Researcher: The target is a Vps16 C-terminal domain-containing protein from Saprolegnia.

Target sequence: MSALVSSSSLARDVLTQPDLWELILAYQDGVPCSLQHMFQLYYAKLEKVQYHIHPELNQMQDPLYMRGYLLCRLLQDDHCDVAHTFLDTFSNDDDIKLPSRVSILIRNTIDNAVRARNLSLVKRLHARPAIGICSQLAMDIAAANGDLDIVQFLHQHRTEGCSRLAFKKAKKHKAVLAFLKANRPQDEHRRETRVRGEYDPGAGAIGCIVQ

Starting minibinder: MSKLFELLAGMSEEEIEEFLEKKLEAFSDRLDAVEKLSSDPDSEEVDRAFNAVEKAKEKFLYRYNQAYDAVMLLRGR

Structure prediction before any mutation:
Amino acid sequence: MSALVSSSSLARDVLTQPDLWELILAYQDGVPCSLQHMFQLYYAKLEKVQYHIHPELNQMQDPLYMRGYLLCRLLQDDHCDVAHTFLDTFSNDDDIKLPSRVSILIRNTIDNAVRARNLSLVKRLHARPAIGICSQLAMDIAAANGDLDIVQFLHQHRTEGCSRLAFKKAKKHKAVLAFLKANRPQDEHRRETRVRGEYDPGAGAIGCIVQ
Amino acid sequence: MSKLFELLAGMSEEEIEEFLEKKLEAFSDRLDAVEKLSSDPDSEEVDRAFNAVEKAKEKFLYRYNQAYDAVMLLRGR
Repeated sequence: MSALVSSSSLARDVLTQPDLWELILAYQDGVPCSLQHMFQLYYAKLEKVQYHIHPELNQMQDPLYMRGYLLCRLLQDDHCDVAHTFLDTFSNDDDIKLPSRVSILIRNTIDNAVRARNLSLVKRLHARPAIGICSQLAMDIAAANGDLDIVQFLHQHRTEGCSRLAFKKAKKHKAVLAFLKANRPQDEHRRETRVRGEYDPGAGAIGCIVQ
Repeated sequence: MSKLFELLAGMSEEEIEEFLEKKLEAFSDRLDAVEKLSSDPDSEEVDRAFNAVEKAKEKFLYRYNQAYDAVMLLRGR
């Protein structure tokens, strides 16, 4: 089957699926124009990368999971200003669900904010445990970038730590390497295999109940 | 369909997780070997070998994530 045939078939599926069409329209209601544009763009990209939307099989029919997907893609693609708008728009923890553990490159929201070198997004995601997913990669990436402020924040506020990669990749960043040697010597020989982010949605729910 | 997609599509979620863990451990074992190639772990040659293994890991993870997402989307999860 050609890519053109696949694209045509997906378009027919969208047009003949009232629930999916209603879901697309619901994403746009009450949402700032810049965010609506990104919803439309990433929905089209999802179809083009052959994440097929089958009405029977596609859990992305839930708007909460589609919002979570959009957030992950905004961070992955370094659309930080739009990501800030997203977090302003969907400020309640019940407004967003991250898709299940699908992909390290997309689901680890804090790792991607670190890759984008954006400390303010890192802080905002950290403050929202339900959507702030961090792995060992975050500090390794920050160290590779030479971003001492991000390394310090992750050290002070997260528990995932780093790996030997942080030390190896910080060789060109004297301040970062000095910080790591002084404050995380236990990580200097740590293997780099913990790349899955961890989160506890129960912890976020408990926090909401208490507040 | 990629060869990795076809491989993962034949696996349970537990088998897919085990596959990823085994691949990550294999990359880490390659890094262990690279660090043992010289008495000076900071030599330029060790650095280049280290970076090559890391680049191969990044390429694998990108392809793995694409294949994983495709399998899970087709399964409705």

Modeller: Every structure and binding outcome here is predicted by a model, not measured.

Researcher: In binder helix 3, E54 touches target L165 and pairs with K169, near the like-charged E192. Binder Y68 rests on target R101 and V102, and binder D69 on that same valine. Report the expected outcome of E54D/Y68F/D69E.

Modeller: Likely improved binding, so this becomes the working design. D54 keeps its partners, F68 lies against target V102 and S103, and E69 grazes target R73, S103 and I106. The shorter aspartate may ease repulsion from target E192, though no mutation is isolated.

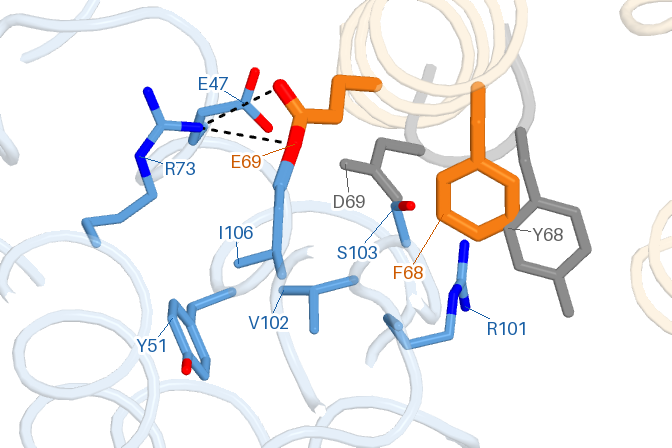
D69E and Y68F near target R73, V102 and S103, with old side chains gray, new ones orange and target residues blue. Throughout, dashed lines are the polar contacts of just the one model drawn; only those that persist from model to model count as bonds in the text.

Researcher: Binder E13, in helix 2, has no steady partner, while E58 forms a salt bridge with target K169. What would you anticipate from E13I/E58Q?

Modeller: A large predicted decline, so the working design stands. The binder has no reliable placement, and the old contacts don't establish which mutation is responsible.

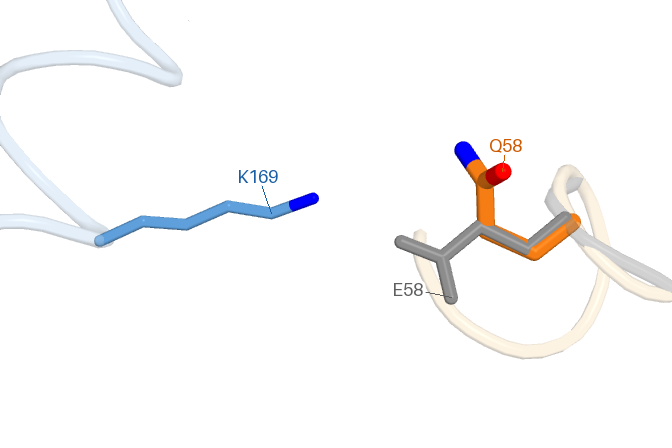
E58Q beside target K169, overlaid on the earlier pose.

Researcher: Binder D54 meets target L165 and K169, and binder L73 sits against target L46 and V49. What does D54G/L73G do to affinity?

Modeller: Lowers it sharply in the prediction, with no dependable pose. Glycine removes both side chains and probably loosens helix 3.

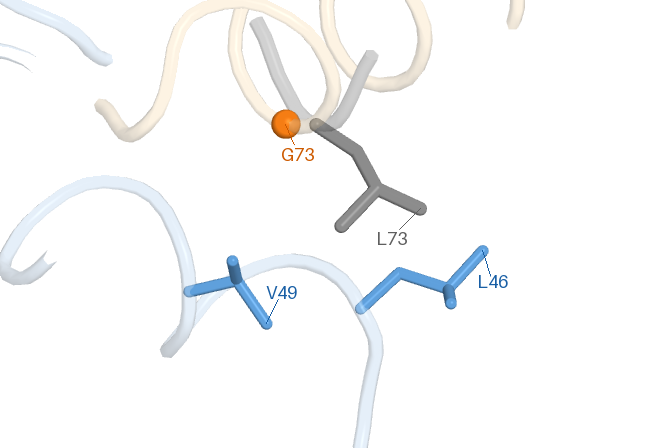
L73G near target L46 and V49, overlaid on the earlier pose.

Researcher: Binder S28 hydrogen-bonds to target R164 and E192, binder L73 covers target L46 and V49, and binder G76 has no steady contact. Does S28D/L73F/G76R improve on the working design?

Modeller: No, predicted binding declines greatly. D28 pairs with target R164 but sits near the negative E192. F73 touches target L46 and Q50, and R76 reaches target I53 and E56. Binder K57 gains target E192, but binder L24 and E25 lose target V195 and R191. The added acid may unsettle helix 2 despite the new salt bridges.

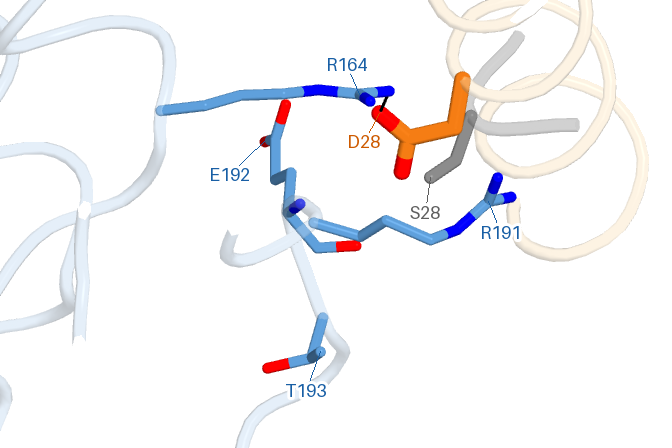
S28D among target R164, R191 and E192.

Researcher: Binder F68 lies on target V102 and S103, and binder L73 on target L46 and V49. Report the expected outcome of F68L/L73D.

Modeller: Likely severely impaired. The binder shifts, L68 holds no steady contact, D73 only skims target H52, I53 and H54, and binder E25 loses target R191. Leucine may lack the ring's reach, and aspartate is a poor match for a nonpolar patch.

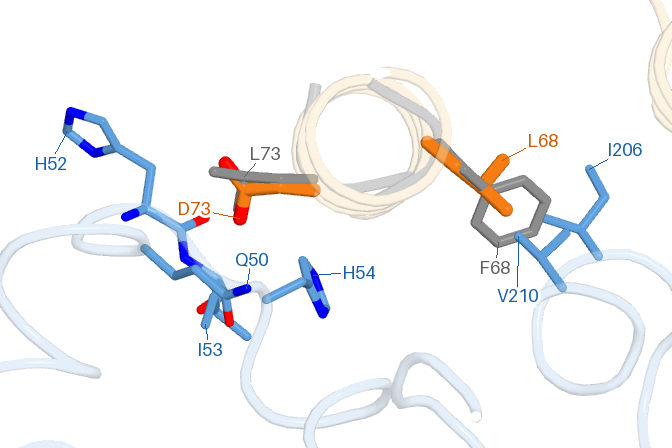
L73D and F68L with target H52, I53, H54 and I206, the old binder overlaid on the new pose.

Researcher: Binder D29 pairs with target R191, and binder F50 leans on target L165 and K168. What would you anticipate from D29I/F50W?

Modeller: A steep predicted decline, without a trustworthy pose. Isoleucine cannot form the salt bridge, and tryptophan may be too bulky for the phenylalanine's place.

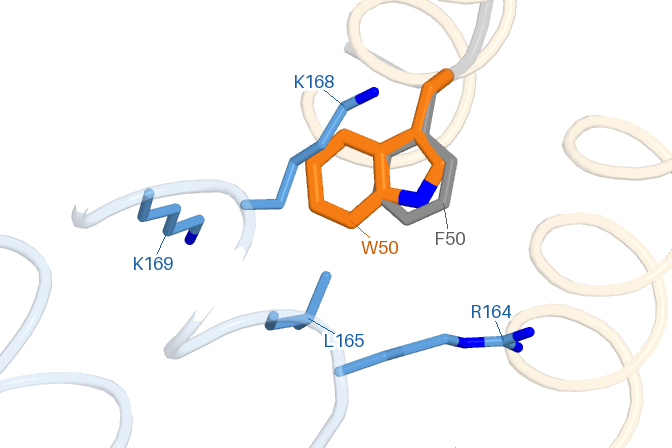
F50W near target L165 and K168, overlaid on the earlier pose.

Researcher: Binder E17 pairs with target R196, binder Y64 brushes target S103, and binder G76 lacks a steady partner. What does E17R/Y64D/G76Y do to affinity?

Modeller: It is predicted to fall greatly, and the placement is uncertain. R17 would face another arginine, so repulsion is plausible, though the other mutations may contribute.

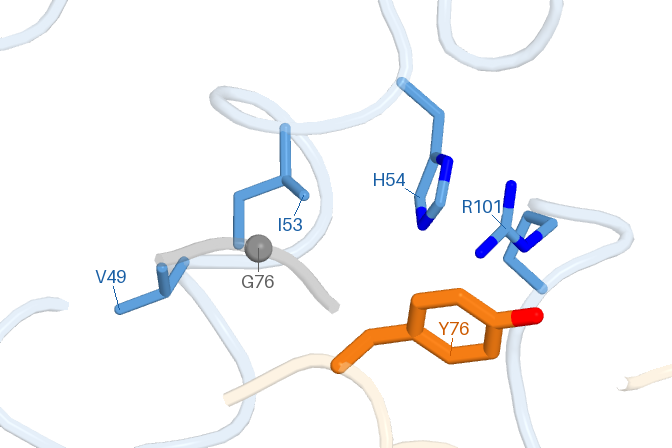
G76Y near target V49, I53 and H54, overlaid on the earlier pose.

Researcher: Binder E13 and the terminal R77 make no lasting contacts, while D54 meets target L165 and K169. Does E13G/D54N/R77Y improve on the working design?

Modeller: No, expected binding is far weaker, with no settled pose. Glycine and asparagine may weaken their helices, but the contacts offer no firm explanation.

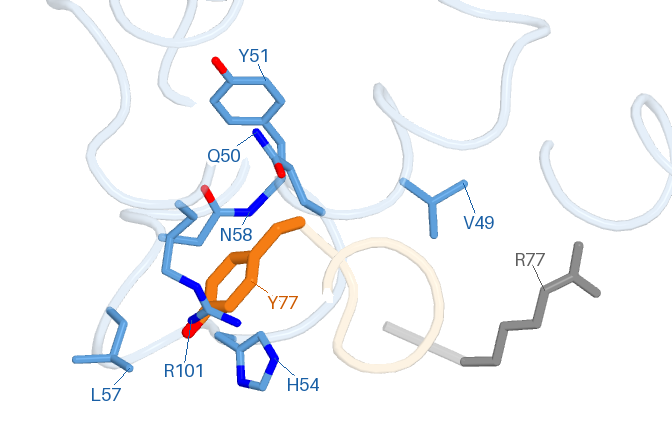
R77Y near target Y51, H54 and L57, overlaid on the earlier pose.

Researcher: Binder E17 and E21 both pair with target R196, and binder L31 touches target E192. Report the expected outcome of E17V/E21F/L31M.

Modeller: Likely heavily impaired, with no convincing placement. Stripping the acidic partners from target R196 is a plausible cause.

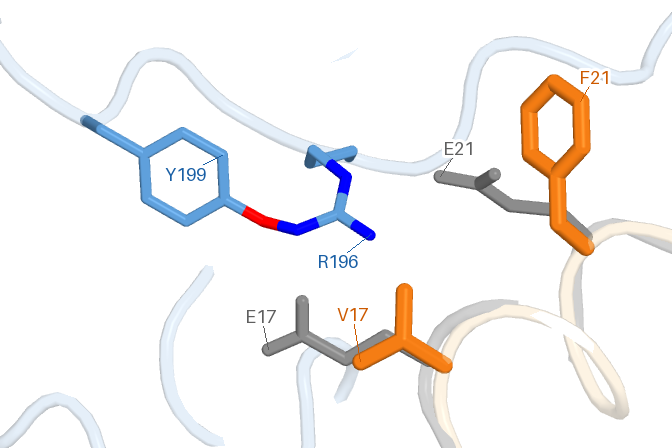
E17V and E21F near target R196 and Y199, overlaid on the earlier pose.

Researcher: Binder D29 pairs with target R191. Binder N65 hydrogen-bonds to target S103 and nestles against L105 and I106. What would you anticipate from D29Q/N65W?

Modeller: A predicted decline. The binder moves, Q29 only grazes target R191, and W65 finds target I206. Binder D47 gains packing against target K171, but binder F68 leaves target V102 and S103. Both the lost charge and a large ring at a small polar position could be costly.

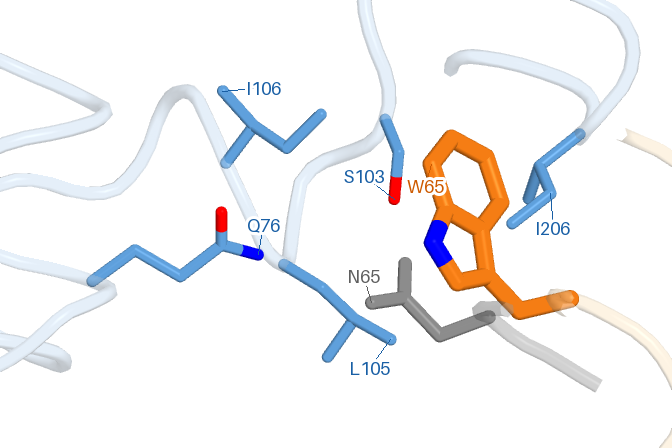
N65W with target S103, L105, I106 and I206.

Researcher: Binder L61 rests on target L105, binder E69 skims target R73, S103 and I106, and binder L73 meets target L46 and V49. What does L61D/E69R/L73G do to affinity?

Modeller: Lowers it greatly in the model, leaving the pose unresolved. The leucines' nonpolar packing is probably missed, and R69 may repel target R73.

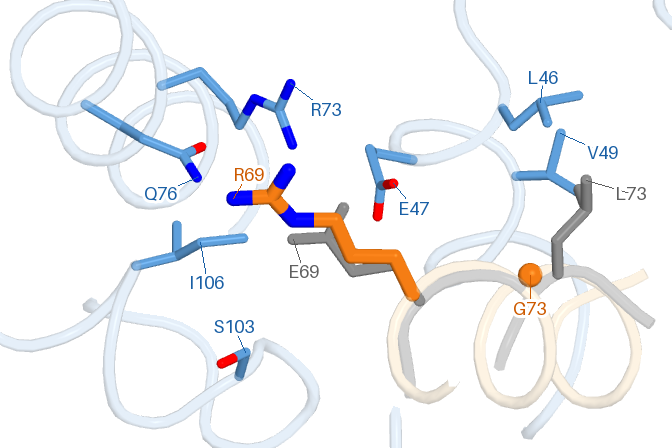
E69R and L73G near target L46, V49 and R73, overlaid on the earlier pose.

Researcher: Binder D47 pairs with target K168 and K171, binder L61 touches target L105, and binder E69 lies loosely by target R73. Does D47P/L61P/E69L improve on the working design?

Modeller: No, computed binding drops steeply, and no reliable pose emerges. Proline cannot donate a backbone hydrogen bond, so helix 3 probably distorts as well as losing contacts.

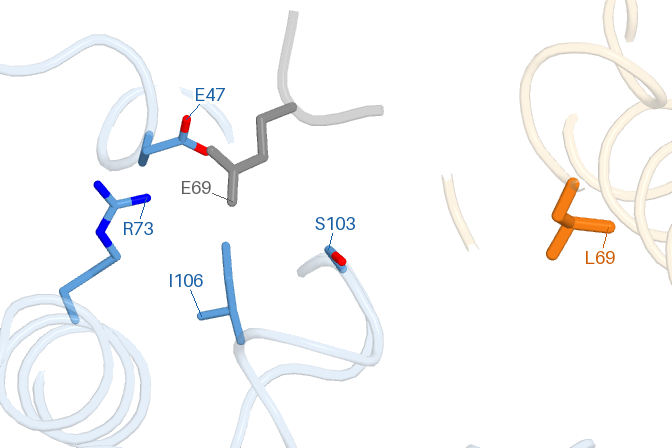
E69L near target R73, S103 and I106, overlaid on the earlier pose.

Researcher: Binder E13 and G76 have no steady partners, while E35 pairs with target R164. Report the expected outcome of E13W/E35I/G76N.

Modeller: Likely improved, and this variant becomes the working design. W13 lies against target R101, I35 just brushes target R164, and N76 lightly meets target E56 and N58. Binder E25 gains a hydrogen bond to target T193, while binder E58 loses target K169. Tryptophan's broad ring suits an arginine and may help offset the lost salt bridges, but the credit cannot be divided.

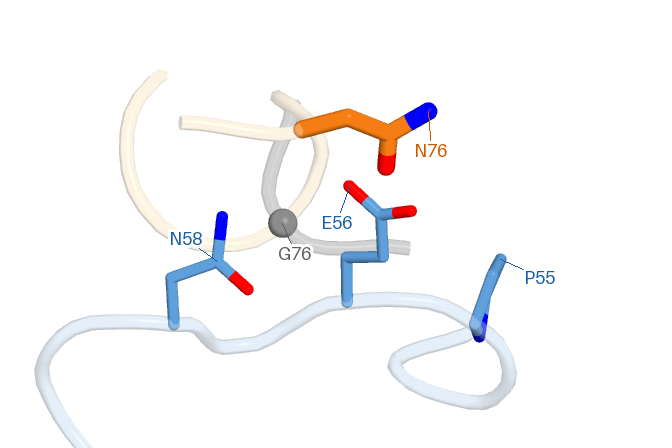
G76N near target P55, E56 and N58, the old binder overlaid on the new pose.

Researcher: Binder F68 now covers target R101, V102 and S103, and binder E69 forms a salt bridge with target R73. What would you anticipate from F68Y/E69F?

Modeller: A decline in predicted binding. Y68 keeps target V102 and S103 but not R101, and F69 finds no steady partner. The lost salt bridge, the reduced ring contact or both may be responsible.

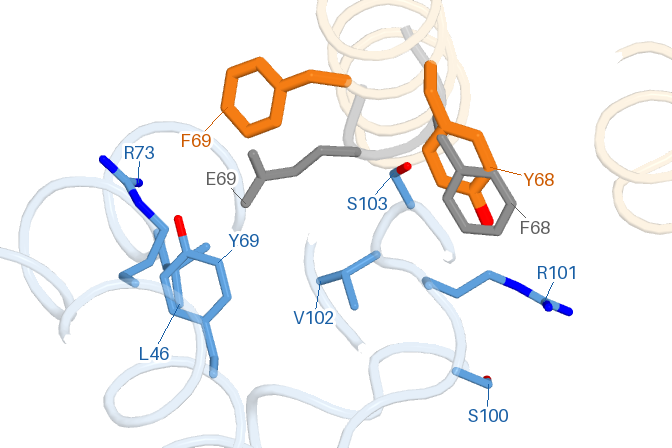
F68Y and E69F near target R73, R101, V102 and S103.

Researcher: Binder E21 pairs with target R196, and binder E25 bonds with target R191 and T193. What does E21I/E25V do to affinity?

Modeller: Predicted affinity falls sharply, with no credible placement. These branched nonpolar side chains cannot pair with arginine and may also suit helix 2 less well.

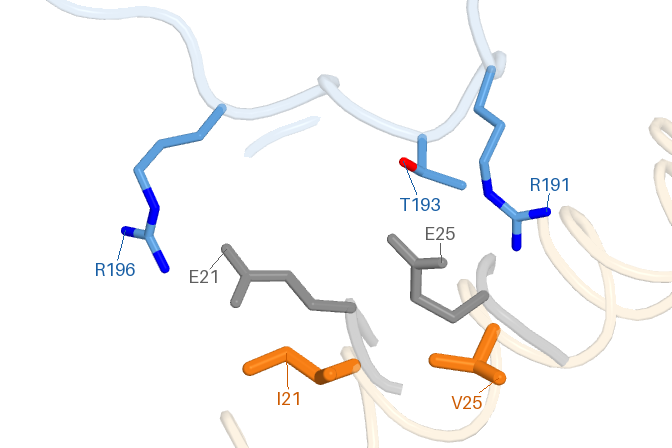
E25V and E21I near target R191, T193 and R196, overlaid on the earlier pose.

Researcher: Binder L24 touches target T193 and V195, binder N65 engages target S103, L105 and I106, and binder E69 pairs with target R73. Does L24I/N65R/E69M improve on the working design?

Modeller: No, modelled binding is much weaker. I24 keeps its partners and M69 touches target I106, but R65 lies on target Q76 and L105, near the positive R115. The pose shifts, and binder E25 and S28 lose hydrogen bonds. Bulk and repulsion at binder position 65 may compound the missing salt bridge.

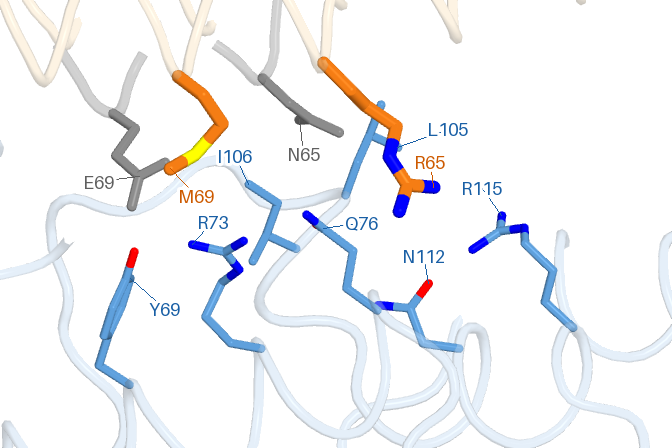
N65R and E69M near target R73, L105, I106 and R115.

Researcher: Binder D54 pairs with target K169, and binder L74 has no steady contact. Report the expected outcome of D54Q/L74D.

Modeller: Likely improved, so both mutations are kept. Q54 rests against target L165 without the salt bridge, and D74 has no steady partner. Glutamine may suit a helix better than aspartate, but the contacts alone don't explain the gain.

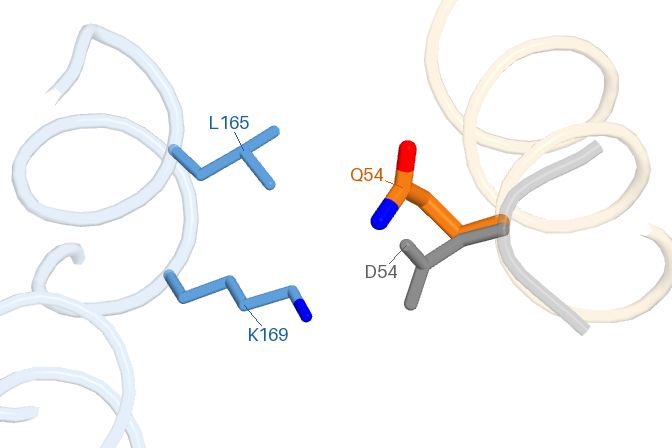
D54Q beside target L165 and K169.

Researcher: Which design ranks highest overall?

Modeller: The one carrying E13W/E35I/E54Q/Y68F/D69E/L74D/G76N, predicted to bind far better than the start, with a confidently modelled interface.

Its sequence: MSKLFELLAGMSWEEIEEFLEKKLEAFSDRLDAVIKLSSDPDSEEVDRAFNAVQKAKEKFLYRYNQAFEAVMLDRNR

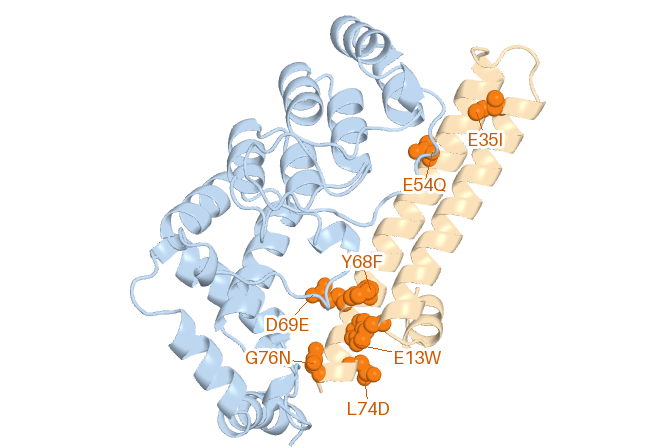
The whole final complex, with the target pale blue, the binder pale orange and side chains that differ from the start as orange spheres.

Researcher: What does this target want from a binder?

Modeller: The predictions favor an acidic face on binder helix 2: E17 and E21 for target R196, and binder E25, D29 and D32 around target R191 and R164. A small, neutral hydrogen-bonding residue suits binder position 28, and tryptophan at 13 adds packing against target R101.

On helix 3, they favor nonpolar side chains: F50 against target L165 and K168, L61 against target L105, F68 against the target's R101 to S103 loop, and L73 against target L46. Compact amides at binder 65 and 76 hydrogen-bond to target S103 and N58. Binder acids D47, E69 and the loop's D42 meet target K168, R73 and K171, respectively. The salt bridges from binder 35 and 54 appear dispensable.

The predictions disfavor removing the acids facing target R191, R196 and R73, bulky residues at binder 65, aspartate in place of the contacting leucines, and new glycines or prolines within helices. Every variant combines mutations, so each single-position preference remains an inference.